# Side-chain swaps in a minibinder against threonine synthase

The target is threonine synthase from *Streptomyces*.

Target sequence: MDPGAVFVPTGYGELLFGIWKGFTELHRLGLVSRAPRLFSCEPAAGGPLASALRQGLPATEVEVGDTEAYGIACSVNSYRGVRAITGSEGRALTVDDAAMHRAQAELAGQGLWVELSSAAGLAGLRTLPDGETIEGPVVCVTTSSGFKDARVGDRHLAPVDPSWENVRAWLRAEGIRS

Starting minibinder: GPRILIAQIFPLPSTSGDLLIVVVIPDGDDPDPIYSFDPDQRPDDPDVLDRFAELAGGDDDEVERYRRLALVLARAS

In silico complex, binder last:
Amino acid sequence: MDPGAVFVPTGYGELLFGIWKGFTELHRLGLVSRAPRLFSCEPAAGGPLASALRQGLPATEVEVGDTEAYGIACSVNSYRGVRAITGSEGRALTVDDAAMHRAQAELAGQGLWVELSSAAGLAGLRTLPDGETIEGPVVCVTTSSGFKDARVGDRHLAPVDPSWENVRAWLRAEGIRS
Amino acid sequence: GPRILIAQIFPLPSTSGDLLIVVVIPDGDDPDPIYSFDPDQRPDDPDVLDRFAELAGGDDDEVERYRRLALVLARAS
């Protein structure tokens, strides 16, 4: 079943745009039955993409208040983010730190330990009214940009054979399910 | 409600290059096993197909949909 919606932790909008472009290309090739609606999930402390969409602007600049969601706390948006939202008939959402903390705790309860900003996609889904209908499946993306930088640069990660058993064992040993 | 999938993206170095690992957790009871693919790997890698087949319950169309989702996320990253 092809995804009906994708919730994306959103900084400048480049990941959001890449997902939109990828699904749009698959749909044009007839490999998926439809492209999903995209839901950008910005920290409420900023939210330039949501602001640009409310104002009908390609991009805007906002003040960014205090937030622990460092990886996505941007003062400006890219126009590519606006294109992804309008082109997918999606929505731009904002999530406060309390919502992101609740989503992070939910993921941790499922064995997925992520940085706060990485939980913004699930946080966005959890902010929607209970009666809102979203055609499924619904994908919530988590990103590990802070993990990526720290792990690649400092950990002296030994290469692993790409078999499923070796990758799974490595991930469990490193606690990356976080 | 709709089926919810959590897709976690993170890199992992391998002997054949860098991997982008996509973890898919269906809404439900227990977390499913982590599965991975190398973005430069062919979509027909037997280990990837076996993991998607386990999640899809033997439904070949669901295997392809999981693979396509993982490919989009890996290339968008």

All structures and binding effects described here are computed, and none has been measured.

## The end of the first strand

The first variant carries S14W, and with it in place, predicted binding falls below that of the starting design. Binder Ser14 sits at the end of the first strand, where it only grazes the target's Pro159 and Val160. The tryptophan variant cannot be placed reliably on the target, so there are no new contacts to inspect. The large indole ring may be hard to fit beside this target loop. The starting sequence remains the working design, the one on which the next swaps are made.

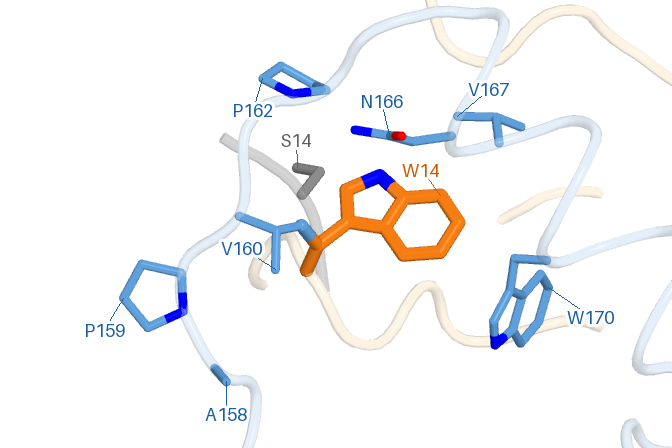
S14W near target Pro159 and Val160, with the old side chain in gray, the new one in orange and target residues in blue. In every panel, a dashed line is a polar contact in that particular model; the text follows the consensus of the predictions, so the two can differ.

Making P13I and E62L in the binder is expected to lower affinity for the target. Binder Pro13 rests against target Leu157 and shares a backbone hydrogen bond with target Val160, while Glu62, in the binder's second helix, has no consistent contact. The variant has no dependable bound structure. Proline restricts the backbone and may hold it ready for that hydrogen bond, although the two swaps cannot be judged separately. Neither is kept.

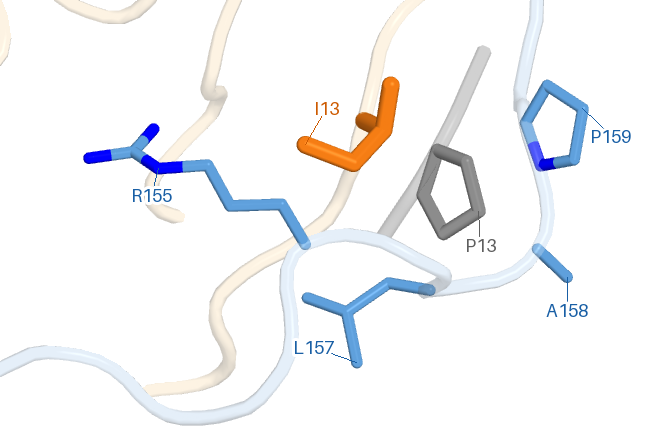
P13I beside target Arg155, Leu157, Ala158 and Pro159.

## The second helix

Under A76F, modelled binding to the target is worse. Ala76, near the binder's C-terminus, sets its methyl group against Gly18 and Ile19 of a target helix. Glycine has no side chain, so it lets a neighbouring helix approach closely, and a phenyl ring probably needs more room than that arrangement offers. This is an inference, since the variant's position on the target is uncertain. The working design keeps alanine.

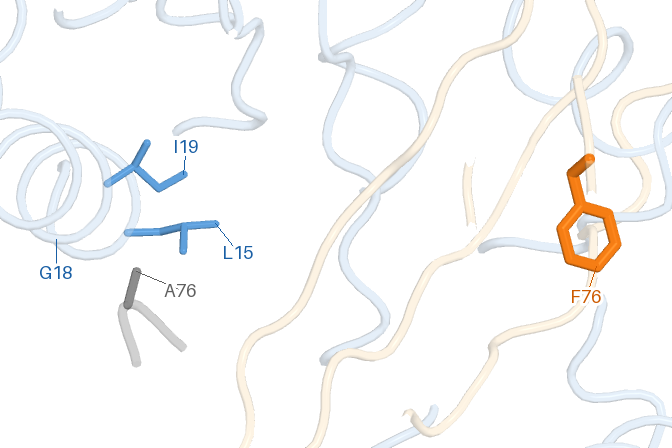
A76F laid onto the earlier design's pose, with target Leu15, Gly18 and Ile19.

## The second strand and first helix

The paired P26K and L55A substitutions greatly enhance predicted affinity for the target. Pro26, in the binder's second strand, has no regular partner on the target, whereas Lys26 lies against target Leu112. Position 55, in the binder's first helix, makes no lasting contact as either leucine or alanine.

Lysine's long hydrocarbon stem can cover a hydrophobic side chain while leaving its charge exposed. Replacing proline also restores a backbone NH, which may help the strand pair within the binder. L55A could still contribute through the binder's fold, so the credit belongs to the pair. Both swaps enter the working design.

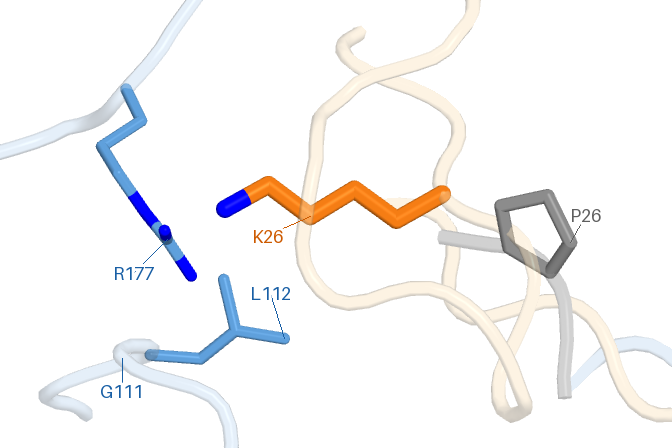
P26K near target Gly111, Leu112 and Arg177, with the old binder laid onto the new pose.

## Along the paired strands

The interaction made by the P2Y and L5R variant is predicted to lose a great deal of strength against the working design. Binder Pro2 touches target Val138. Binder Leu5 lies against target Val139, and its backbone hydrogen-bonds to Val138 and Cys140, joining the binder's first strand to a target strand. No trustworthy bound arrangement emerges for the variant. Putting arginine's charge in this hydrophobic setting is a plausible cause, though the tyrosine may also matter. Both swaps are dropped.

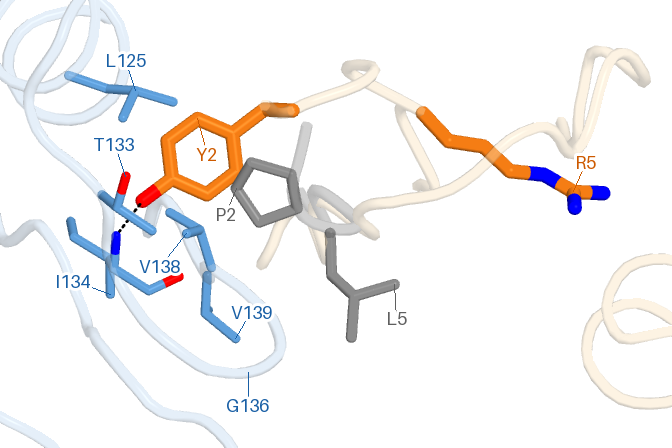
P2Y and L5R with target Leu125, Ile134, Val138 and Val139.

The computed outcome of L5I with P11T is a complex of about the same stability. Binder Ile5 preserves leucine's backbone bonds and its contact with target Val139, which fits a preference for a hydrophobic residue here. Binder Pro11 leans on target Phe147, whereas Thr11 makes backbone hydrogen bonds with target Ser144 and Gly146. Among other added contacts, binder Pro13 now reaches Phe147. The gains and losses may balance, and the working design stays as it is.

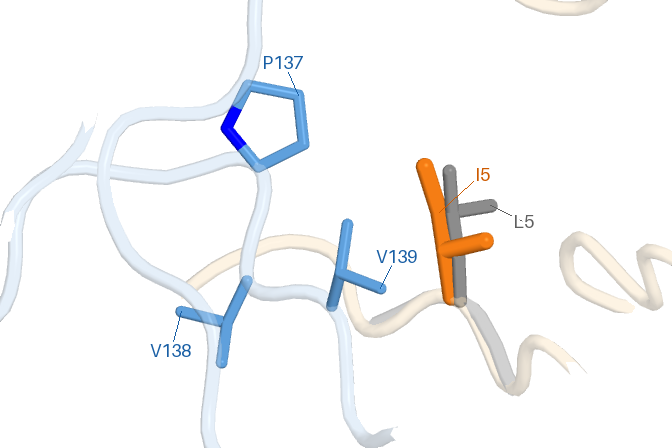
L5I alongside target Pro137, Val138 and Val139.

## The binder's loops

With P39F in place, predicted binding stays roughly level. Binder Pro39 has no stable contact, while Phe39 reaches target Pro162. Binder Tyr35 also gains packing against target Leu171 and hydrogen bonds to the target backbone at Arg177 and Ser178. These additions bring no clear benefit, for reasons the contacts do not reveal, and the swap is left out.

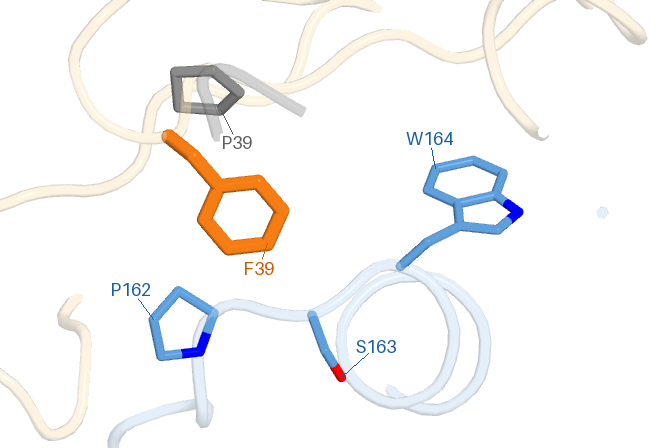
P39F near target Pro162, Ser163 and Trp164.

G28L in the binder is expected to raise affinity for the target. Gly28, in the loop after the binder's second strand, only brushes target Gln110. Leu28 reaches Leu122 on a target helix. Bringing two leucines together shields hydrophobic surface from water, a likely source of the gain, and replacing glycine may also make the loop less flexible. G28L joins P26K and L55A in the working design.

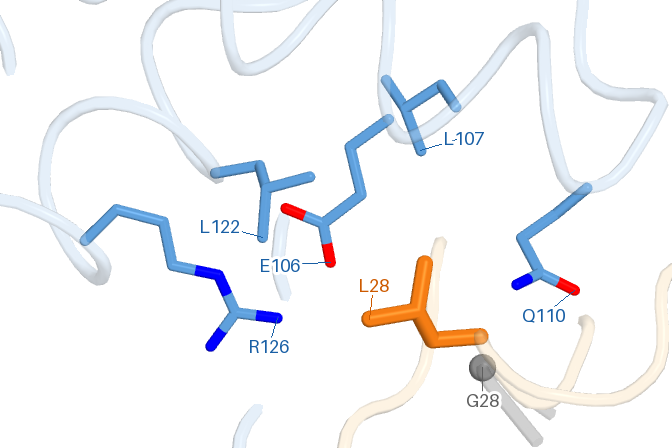
G28L among target Leu107, Gln110, Leu122 and Arg126.

## Around target Trp164 and Val167

Under V22I and I34V together, computed binding is worse. Position 22, in the binder's second strand, contacts target Val167 as either valine or isoleucine. Position 34, in the third strand, touched the target in the starting design but has no persistent contact in the working design or this variant.

The differences appear elsewhere. Binder Ile9, Phe10 and Leu28 lose their respective contacts with target Val141, Leu171 and Leu122, while binder Leu12 gains one with target Val160. Small changes within the sheet may therefore alter how distant side chains meet the target. Neither swap is carried forward.

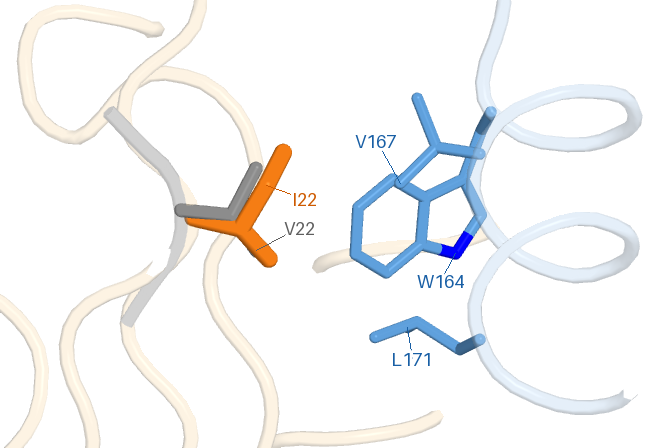
V22I, from the variant that also carries I34V, with target Trp164, Val167 and Leu171.

The S36V substitution is about neutral with respect to predicted affinity. Ser36, in the binder's third strand, sits against target Trp164 and hydrogen-bonds to the backbone of target Ser178. Valine keeps the tryptophan contact but has no hydroxyl group, and the bond disappears. New contacts may compensate: binder Ile9 and Phe10 engage target Ser144, and binder Val22 meets target Leu171. The working design retains serine.

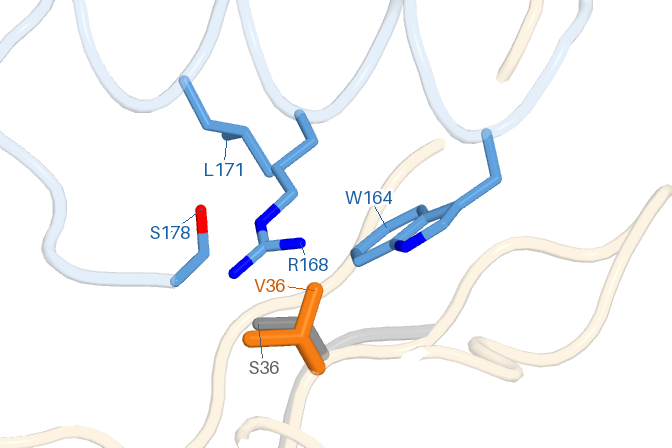
S36V with target Trp164, Arg168, Leu171 and Ser178.

In the model, the interaction made by the D38L and V48E variant keeps about the strength of the working design. The binder's loop residue Asp38 skims target Trp164 and Val167, and Leu38 settles against both, as well as Ser163. In the binder's first helix, Val48 contacts target Trp164, whereas Glu48 forms a salt bridge with target Arg168. Salt bridges often yield little because both charges must shed water, and the two swaps could also offset each other. Neither is adopted.

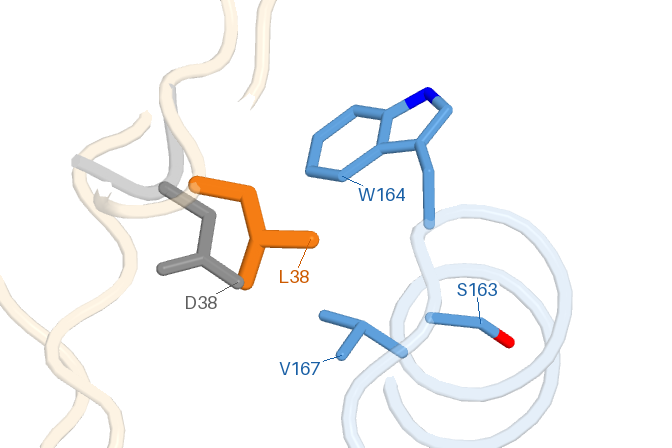
D38L beside target Ser163, Trp164 and Val167.

The predicted outcome of V22I alone is a less stable complex. Binder Ile22 still touches target Val167, but binder Ile9 again loses target Val141, and binder Leu28 again loses target Leu122. New contacts from binder Leu28 to target Gln110 and from binder Asp47 to target Trp164 apparently do not make up for this. One extra methylene group is thus enough to lower predicted binding without I34V, perhaps by nudging the sheet out of position. Val22 stays.

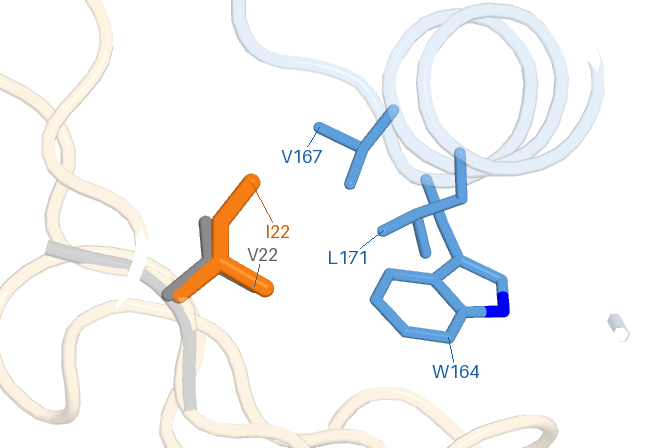
V22I as a single swap, with target Trp164, Val167 and Leu171.

With S36H and F37I in place, modelled binding falls. Binder His36 still meets target Trp164 but lacks serine's bond to target Ser178. Binder Phe37 has a glancing contact with Trp164 that Ile37 does not maintain, and binder Leu28 once more parts from target Leu122. S36V gave up the same hydrogen bond with little effect, so that loss alone is an unlikely explanation. Histidine's bulk or the missing phenyl ring could be responsible, and both swaps are set aside.

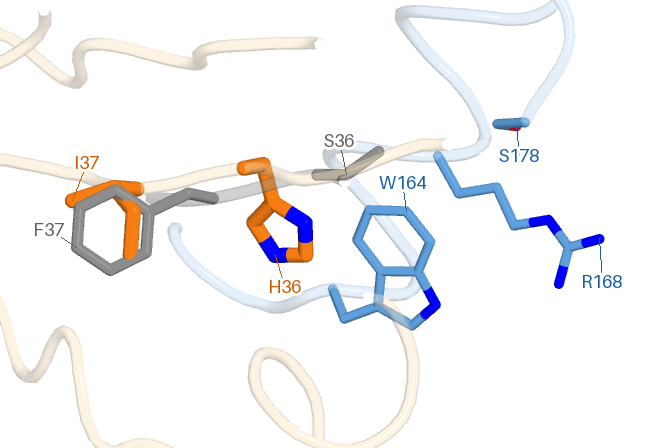
S36H and F37I near target Trp164, Arg168 and Ser178.

## The loops flanking the third strand, and the helix tip

Combining P31M and A76I in the binder is expected to lower affinity sharply. Binder Pro31 lies against target Arg177, whereas Met31 contacts target Gln110. Binder Ile76 loses alanine's contacts with target Gly18 and Ile19, and the whole binder shifts. It picks up some contacts elsewhere, but its Leu28 leaves target Leu122, its Arg65 leaves target Met1, and its Arg68 loses a hydrogen bond to the backbone of target Leu31.

Taken with A76F, this suggests that position 76 has little room for a larger side chain, although the loop swap may share responsibility. The working design is unchanged.

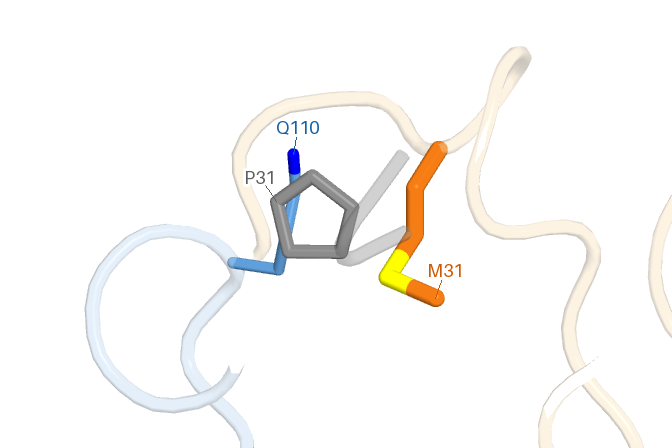
P31M and target Gln110, with the old binder laid onto the new pose.

Under D40R, predicted binding is essentially unaffected. Asp40, in the loop after the binder's third strand, has no settled contact. Arg40 reaches target Ser163, and the neighbouring binder Pro39 now touches target Trp164 and Val167. As with P39F, more contact from this loop brings no evident advantage, and the swap is not kept.

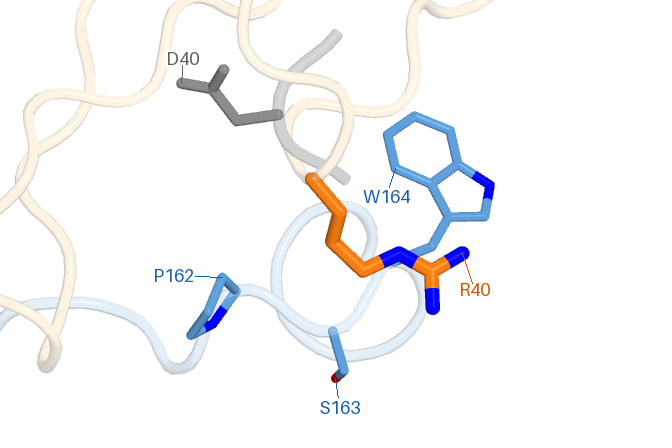
D40R near target Pro162, Ser163 and Trp164.

## The whole interface

The best design overall carries P26K, G28L and L55A. It is predicted to bind far better than the starting design, and its interface is modelled with confidence.

Final minibinder: GPRILIAQIFPLPSTSGDLLIVVVIKDLDDPDPIYSFDPDQRPDDPDVLDRFAEAAGGDDDEVERYRRLALVLARAS

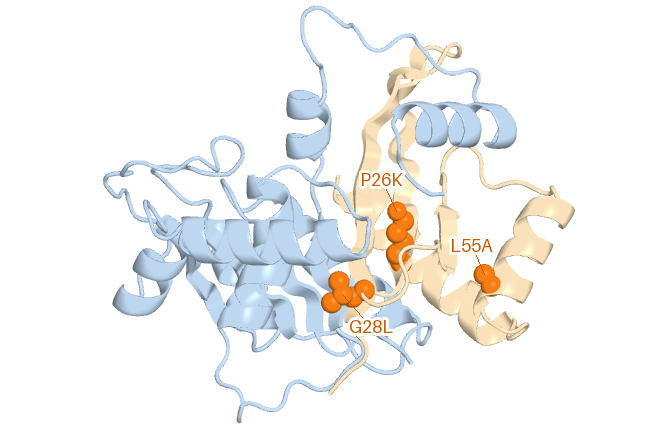
The final complex, with the target in pale blue, the binder in pale orange and the side chains from P26K, G28L and L55A as orange spheres.

The predictions favor a binder whose first strand pairs with the target backbone at Val138, Cys140 and Thr142, then meets it again at Val160. Hydrophobic binder side chains line this stretch, including Ile4, Leu5, Ile6, Ile9, Phe10 and Leu12. Leucine or isoleucine appears to suit position 5, and proline is the safer choice at 13. On the second helix, binder Leu69, Val72 and Leu73 cover the hydrophobic patch around target Ile19 and Phe23, with a small residue at 76 facing target Gly18.

They also favor binder Leu28 against target Leu122, and Lys26 in combination with Ala55. In the final model, Lys26 both covers target Leu112 and hydrogen-bonds to the backbone of target Arg177. Valine is preferred to isoleucine at binder position 22, opposite target Val167, while either serine or valine serves at 36, against target Trp164.

The predictions argue against the bulkier residues tried at binder positions 14, 22 and 76, and, less certainly, against a charge at 5. Extra contacts from binder positions 38 to 40 are tolerated, but bring no clear gain in predicted binding.